The starting design is a nanobody that lays its CDRs and part of its framework across a patch of loops and helix ends on a response regulator from Rhizorhabdus.

Target: MDSQSRDSVVLRMKILFIDDDRMLLGVVGEMLSGIGHQVEMISDPYEAILYSQNKLFDIDLIIADIHMPKMSGITVVRKIREMHPDVAAIFLTGNVDIAVPGTVLRKPCTLAGLEKAIAEVAGGRRQGMVFQA

Starting nanobody: QVQLQESGGGLVQAGGSLRLSCAASGQTSSIIAMGWFRQAPGKEREFVALIRSSSGKTYYADSVQGRFTISRDNAETTVYLQMNSLKPEDTAVYYCAARVRRPDGGLPSITYWGQGTQVTVSS

Backbone model:
Amino acid sequence: MDSQSRDSVVLRMKILFIDDDRMLLGVVGEMLSGIGHQVEMISDPYEAILYSQNKLFDIDLIIADIHMPKMSGITVVRKIREMHPDVAAIFLTGNVDIAVPGTVLRKPCTLAGLEKAIAEVAGGRRQGMVFQA
Amino acid sequence: QVQLQESGGGLVQAGGSLRLSCAASGQTSSIIAMGWFRQAPGKEREFVALIRSSSGKTYYADSVQGRFTISRDNAETTVYLQMNSLKPEDTAVYYCAARVRRPDGGLPSITYWGQGTQVTVSS
């Protein structure tokens, strides 16, 4: 435990955030950075896949928009997982009818919603730990 | 904890071959994948090759596809990188890495790195 001020933010993840909406990338990226995460923001799904190959063990979590013109976030994550099967993913969507293989967070994103989704994906060691905004 | 020890680096002429080894010790049953990365002077570390522990499936960077082969021993605690048709551009410090499942099953998984072994390919 390095600092008491960080007891409530126990996860520091290296996040690859993929969304073709550059304004959303900026807003959500700043939210994630503000709570202690290291965020790489990429708007082009092909560039995101290349980045993941070059930084394979430096990515803990992918947050991906589902609906992107060049390639869906579901497909992006599937391609990345071919090489990195344990990488966690959260899918963003404005559409409530989509069946996705994983954790989904509906737009618009709030900091509390992001924190909750990240904690759920981070899994089974949540006993006694508290996340704060 | 997992410890990694690389060996097999050295000086070789272009067109030649080398075989790198990486021996893993400690809690090796929790290893999800092992791989090789390299870092040339003045460049960022880049991916070279990966082998998944459960399936044995292998993956390669485009720059080494067809020239390098990653494999593992029967005990699955040592991985190898056979490097053929070496080019001066392959000159780098080569690092072994292991991605390891946390004991509690949570995220993030842990990456352990070796100390690196120098490969120098002269023209």
């Amino acid at each position: 435990m390095d600092s008491q001020s960080r007891d409530s933010v126990v996860l520091r993840m290296k996040i690859l955030f993929i969304d073709d909406d550059r304004m959303l990338l900026g807003v959500v990226g700043e939210m994630l950075s503000g709570i202690g995460h290291q965020v790489e923001m990429i708007s082009d799904p092909y560039e995101a896949i290349l980045y993941s190959q070059n930084k394979l063990f430096d990515i803990d979590l992918i947050i991906a928009d589902i609906h992107m013109p060049k390639m869906s976030g579901i497909t992006v994550v599937r391609k990345i997982r071919e090489m990195h099967p344990d990488v966690a993913a959260i899918f963003l969507t404005g559409n409530v009818d989509i069946a996705v293989p994983g954790t989904v967070l509906r737009k618009p994103c709030t900091l509390a919603g992001l924190e909750k989704a990240i904690a759920e994906v981070a899994g089974g060691r949540r006993q006694g730990m508290v996340f704060q905004a | 904890q997992v410890q990694l020890q690389e060996s097999g680096g050295g000086l070789v002429q272009a067109g030649g071959s080398l075989r790198l080894s990486c021996a893993a010790s400690g809690q090796t049953s929790s290893i999800i994948a092992m791989g090789w990365f390299r870092q040339a002077p003045g460049k960022e570390r880049e991916f070279v090759a990966l082998i998944r522990s459960s399936s044995g499936k292998t993956y390669y960077a485009d720059s080494v596809q067809g020239r390098f082969t990653i494999s593992r021993d029967n005990a699955e605690t040592t991985v190898y990188l056979q490097m053929n048709s070496l080019k001066p551009e392959d000159t780098a410090v080569y690092y072994c890495a292991a991605r390891v499942r946390r004991p509690d099953g949570g995220l993030p998984s842990i990456t352990y790195w070796g100390q690196g072994t120098q490969v120098t390919v002269s023209s």

All structures and outcomes here come from computation, and none has been measured experimentally. Numbering is sequential along each chain and follows no antibody scheme.

The target's F57 sits among the binder's A33, F37, L50, A97, R99 and T111. To one side, CDR2 covers the target's E82, M83 and P85, and framework E44 forms a salt bridge with the target's K55. To the other, CDR3 pairs R99 with the target's D60 and D86, while L107 reaches the target's A122. Edits always refer to the binder.

The first step combines A33K and S109H. A33 in CDR1 packs on the target's F57, and S109 in CDR3 hydrogen-bonds to its D86. Computed binding is about level, and the starting design stays. K33 keeps the F57 contact and bonds to the target's L56 backbone, but H109 only grazes the acidic residues and the E44 salt bridge goes. Gains and losses may cancel.

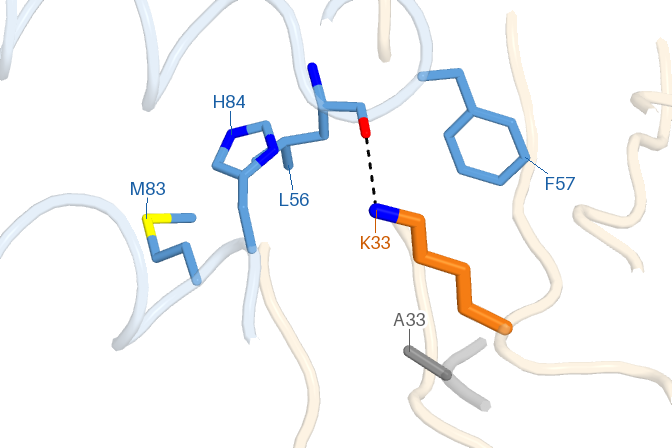
A33K beside the target's L56, F57, M83 and H84, with the old side chain gray, the new one orange and target residues blue. Only one of the repeated predictions is pictured each time, with dashes for its possible hydrogen bonds; the text follows the consensus of the predictions, so the two can differ.

Next come L50F and D104S. L50 in CDR2 rests on the target's L56, F57 and M83, while D104 in CDR3 brushes its R125. The pair is predicted to be tolerated, without gain, and is not kept. F50 holds L56 and M83 but loses F57, and S104 has no steady partner. This greasy spot seems to accept a ring without rewarding it.

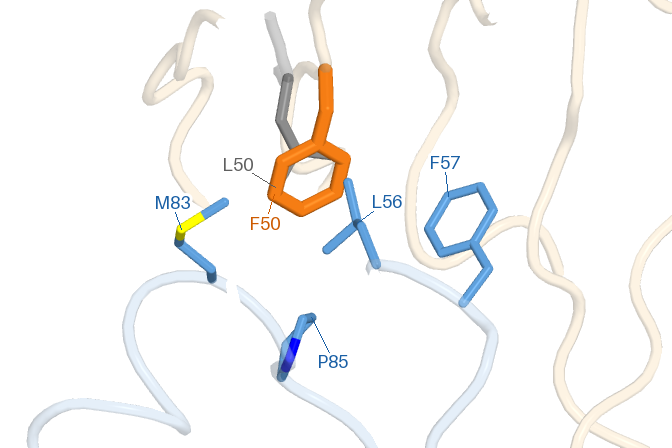
L50F with the target's L56, F57, M83 and P85.

Y59F, R99T and T111S follow. Y59 in CDR2 packs on the target's E82 and M83 and bonds to the E82 backbone. R99 bonds to the target's F57 backbone alongside its salt bridges, and both it and T111 pack on F57. The variant ranks far worse, with no reliable placement on the target. Losing R99 is the likeliest cause, since threonine has neither its reach nor its charge.

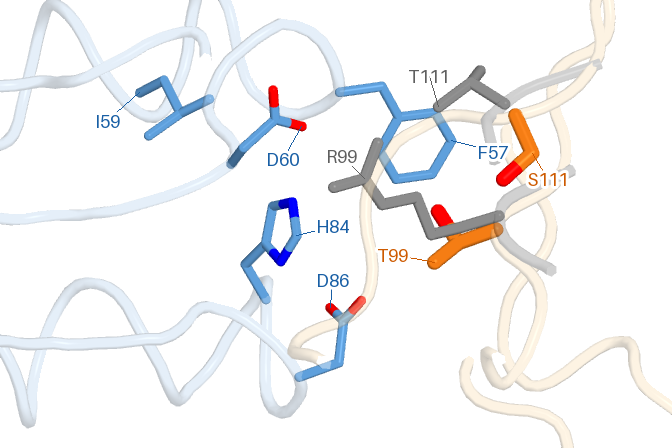
R99T and T111S, laid onto the earlier pose, near the target's F57, D60 and D86.

The next step makes I32L, Y59I and R102F. I32 in CDR1 packs on the target's D86, Y59 covers its E82 and M83, and R102 in CDR3 has no steady contact. Computed binding falls sharply, and the pose becomes uncertain. Isoleucine may be a poor substitute for the flat ring at 59, though the other edits could contribute.

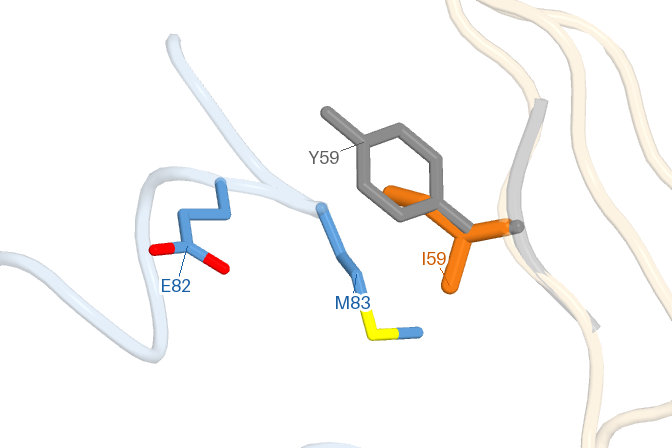
Y59I, laid onto the earlier pose, with the target's E82 and M83.

A98V and G106M enlarge CDR3 residues that only skim the target, at F57 and A122 respectively. The ranking hardly moves, so the starting design remains. V98 still skims F57, and M106 packs on the target's G123. Extra contact at this edge apparently adds little.

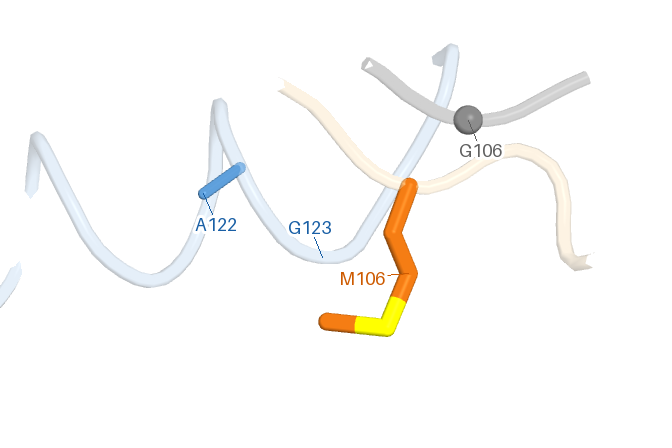
G106M beside the target's A122 and G123.

Then come Y59F, G106S and S109Y. They replace the tyrosine bonded to the target's E82 backbone, the glycine near its A122 and the serine bonded to its D86. Computed binding goes up, and this becomes the best design so far. F59 still packs on E82 and M83 without the hydroxyl, Y109 lays its ring against D86, and S106 makes only slight contact. The binder's P108 gains the target's L11 and M13, while L107 leaves the target's A88. Broader CDR3 packing may outweigh the lost hydrogen bonds, but no edit is isolated.

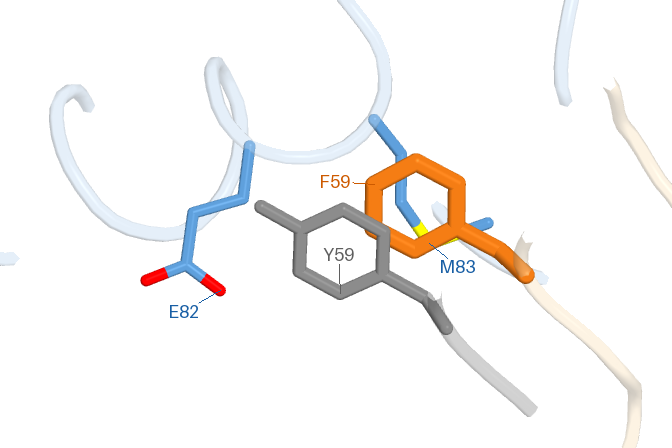
Y59F against the target's E82 and M83.

On this new background, R102N, P103T and L107I alter CDR3. R102 grazes the target's L11, P103 has no steady partner, and L107 packs on the target's A122 and bonds to it backbone to backbone. The set is predicted to be severely damaging, leaving no dependable pose. Branching close to the backbone at 107 could disturb that pairing, and losing the proline could loosen the loop.

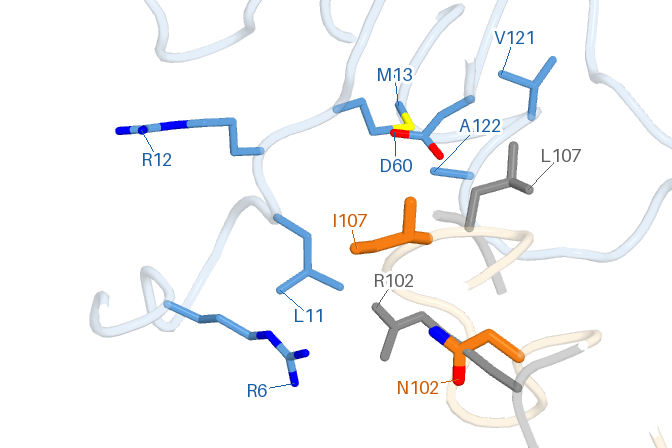
L107I and R102N, laid onto the earlier pose, with target residues including L11, M13 and A122.

I32V, R101S and G105P change residues with little direct contact. I32 now just brushes the target's D86, G105 brushes its G124, and R101 has no steady partner. The design ranks far worse and cannot be placed with confidence. The contacts do not explain this, although proline may forbid a backbone shape that glycine allows.

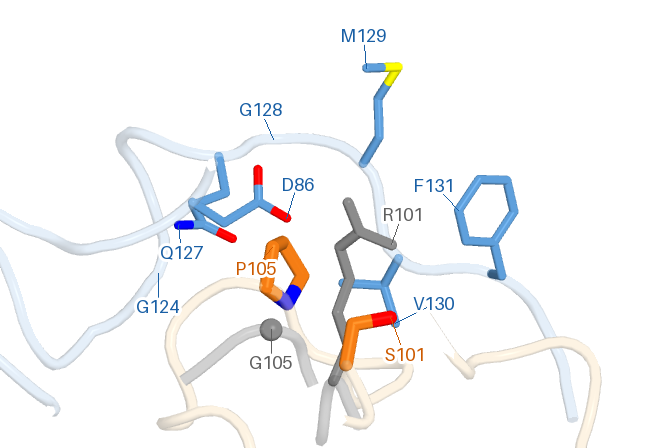
G105P and R101S, laid onto the earlier pose, with target residues including D86 and G124.

The following step brings S30N, R52Y and S106G. S30 in CDR1 makes no steady contact, R52 in CDR2 packs on the target's P85, and S106 lies lightly against its A122 and G123. The combination is predicted to be advantageous and is carried forward. Y52 keeps P85 and adds a hydrogen bond to the target's M83 backbone, while the backbone of Y109 now bonds to the target's D60. N30 and G106 contribute little contact. Tyrosine is thus the plausible source of the gain, offering a flat face to the proline and a hydroxyl to the neighboring backbone.

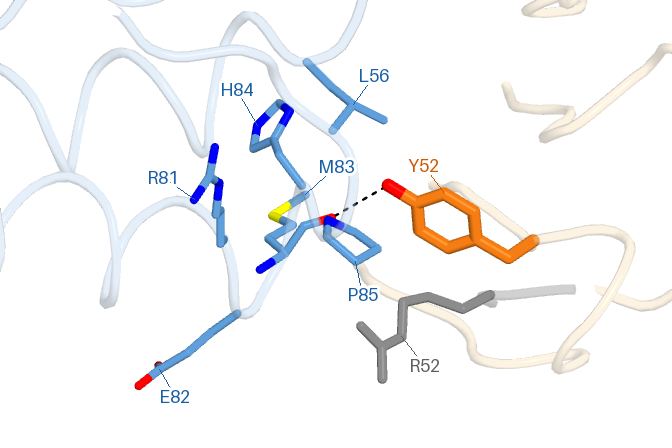
R52Y with the target's L56 and its stretch from R81 to P85.

A33P and T111S both replace residues that pack on the target's F57. The variant ranks better and becomes the best design so far. P33 stays on the ring, whereas S111 largely withdraws. Framework W113 now packs on F57 and R99 gains a bond to the target's L56 backbone, though Y109 loses one to the D86 backbone. Proline may stiffen CDR1, and the smaller serine may let its neighbors settle around F57; their shares cannot be separated.

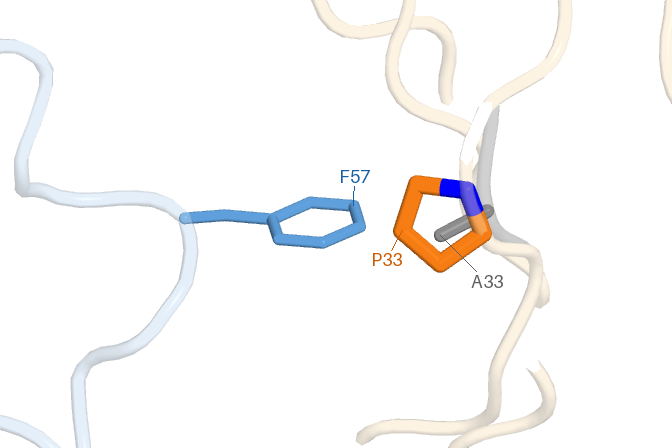
A33P against the target's F57.

F59H, R99W and L107F come next. F59 covers the target's E82 and M83, and L107 sits on its M13 and A122. R99 bonds to the target backbone at L56, F57 and I59, packs on F57 and pairs with D60. Computed binding drops steeply, and no convincing pose emerges. Tryptophan cannot reproduce arginine's charged network, and phenylalanine may crowd the site at 107.

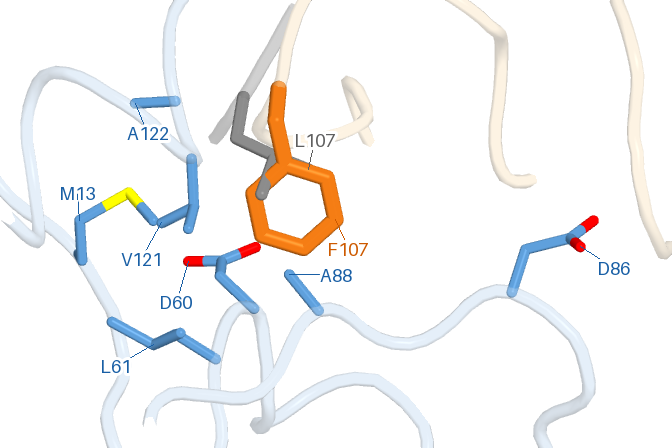
L107F, laid onto the earlier pose, among target residues including M13, A88 and A122.

Another step combines Y52S, D104K and S111V. Y52 holds the target's M83 backbone and P85, while D104 and S111 lightly touch its G124 and F57 respectively. This ranks far worse. S52 loses steady contact, and K104 remains peripheral. V111 packs on F57, but R99 loses its bonds to the target's L56, F57 and I59 backbone, gaining one to H84. Both the missing ring at 52 and the rearranged arginine probably matter.

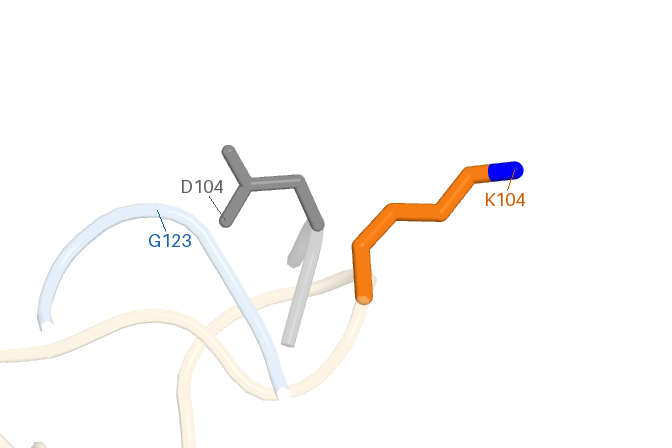
D104K near the target's G123.

F59I, R99P and Y109N replace the ring on the target's E82 and M83, the central arginine, and the tyrosine that packs on and bonds to the target's D60. The predicted damage is large, and the pose is unresolved. Proline offers neither charge nor hydrogen-bond donors at 99, which could suffice, but both rings are gone too.

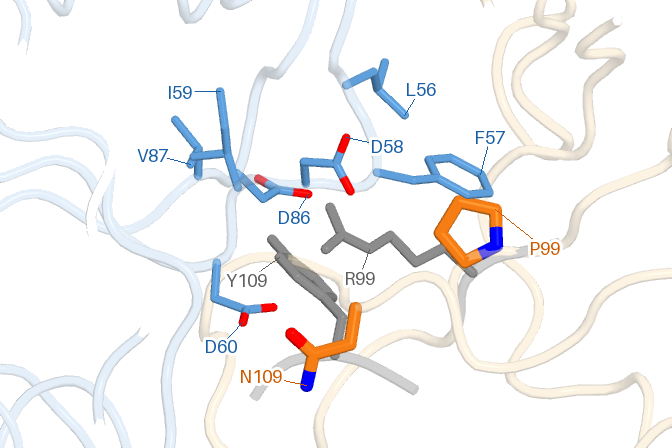
R99P and Y109N, laid onto the earlier pose, with target residues including F57, D60 and D86.

R99Y, G106P and S111G then change the arginine bound along the target's L56 to D60, the glycine skimming its A122 to G124, and the serine near its F57. Computed binding goes far down, with no trustworthy pose. Tyrosine cannot form the D60 salt bridge, and proline may also distort CDR3.

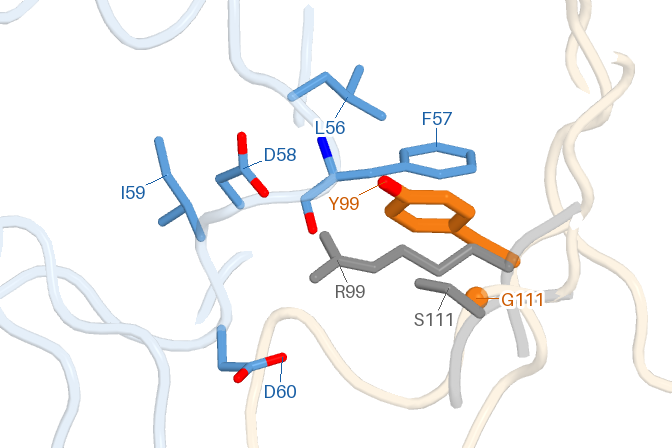
R99Y and S111G, laid onto the earlier pose, beside the target's L56 to D60.

With F59K, R101L and G105R, the residues replaced are the ring on the target's E82 and M83 and CDR3 positions that graze its D86 and G124. The variant ranks much worse, and its pose shifts. K59 bonds to the E82 backbone and packs on M83, but forms no salt bridge. L101 and L107 pack on the target's R125, R105 makes only glancing contacts, and L50 loses the target's L56. The new contacts seem to come at the expense of the established fit.

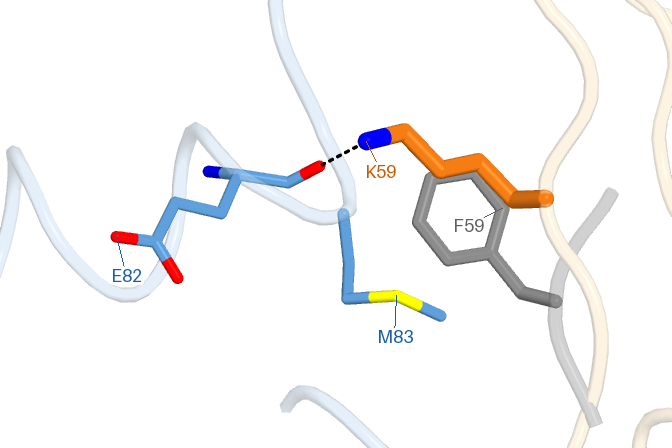
F59K with the target's E82 and M83.

F59Y and Y109G restore the hydroxyl to the ring over the target's E82 and M83 and remove the side chain lying on its D60. The pair is predicted to be strongly damaging. Y59 regains its E82 backbone bond, and S111 bonds to the target's F57 backbone. However, G109 scarcely reaches D60, and R99 loses its bond to the target's L56. Since Y59 keeps its packing, the likelier cost is at 109, where glycine removes surface and adds flexibility.

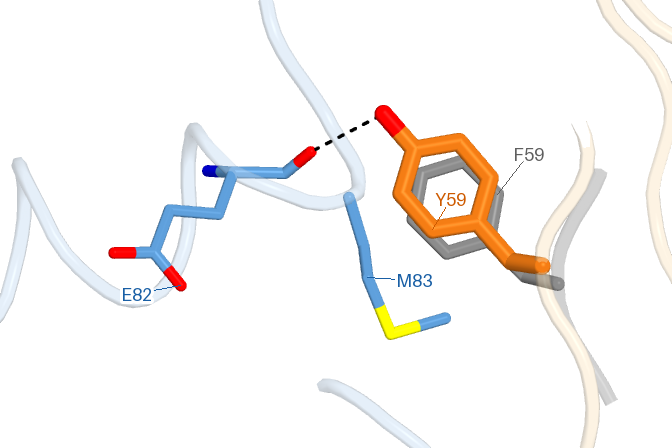
F59Y against the target's E82 and M83.

R101K, D104E and S111R replace residues that lightly touch the target's D86, G124 and F57 respectively. Computed binding goes down, and the edits are not kept. K101 and E104 have no steady partners. R111 packs on F57, bonds to the target's F57 and I59 backbone and pairs with its D60. R99 gives up those same polar contacts and turns to D86. The arginines appear to compete for one site, so the new bonds largely replace existing ones.

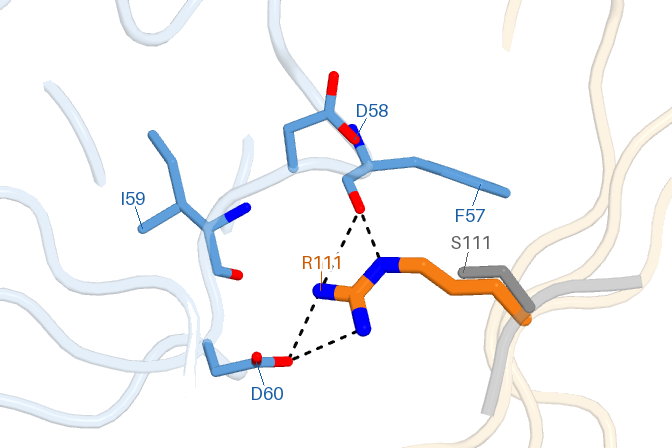
S111R beside the target's F57, D58, I59 and D60.

The best design overall is the one reached with A33P and T111S. It carries S30N, A33P, R52Y, Y59F, S109Y and T111S, ranks far better than the start and has a confidently predicted interface.

Final nanobody: QVQLQESGGGLVQAGGSLRLSCAASGQTSNIIPMGWFRQAPGKEREFVALIYSSSGKTFYADSVQGRFTISRDNAETTVYLQMNSLKPEDTAVYYCAARVRRPDGGLPYISYWGQGTQVTVSS

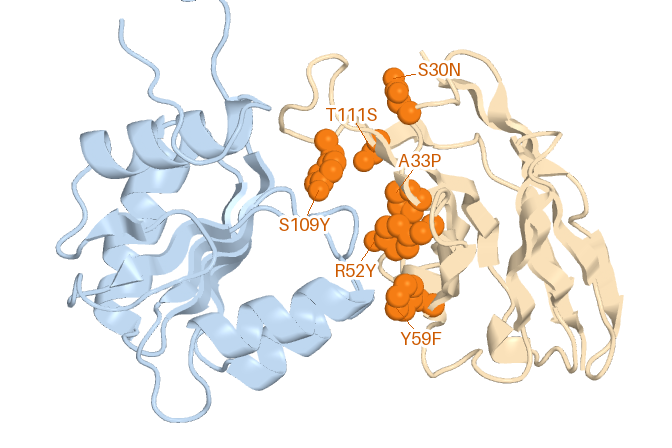
The final complex, with the target pale blue, the binder pale orange and side chains that differ from the start as orange spheres.

The predictions favor a binder that encloses the target's F57, here with P33, F37, L50, A97, R99 and W113, and that places one arginine, at 99, against the target's D60 and the nearby backbone. A small serine at 111 appears to leave that arginine room. Over the target's E82 to P85 they favor aromatics: tyrosine at 52, which can bond to the backbone, and phenylalanine at 59, where the hydroxyl seems dispensable. In CDR3 they favor L107 and P108 against the target's M13, with L107 paired to the A122 backbone, and tyrosine at 109 lying on D60. Framework F47 on the target's N54 and M83, and E44 paired with its K55, complete the interface.

The changes to avoid are replacing R99 or L107, removing the rings at 52, 59 or 109, adding a rival arginine at 111, and putting proline at 105 or 106. Each appears only in combination with other edits, so these cautions are inferences from the variants that rank worse.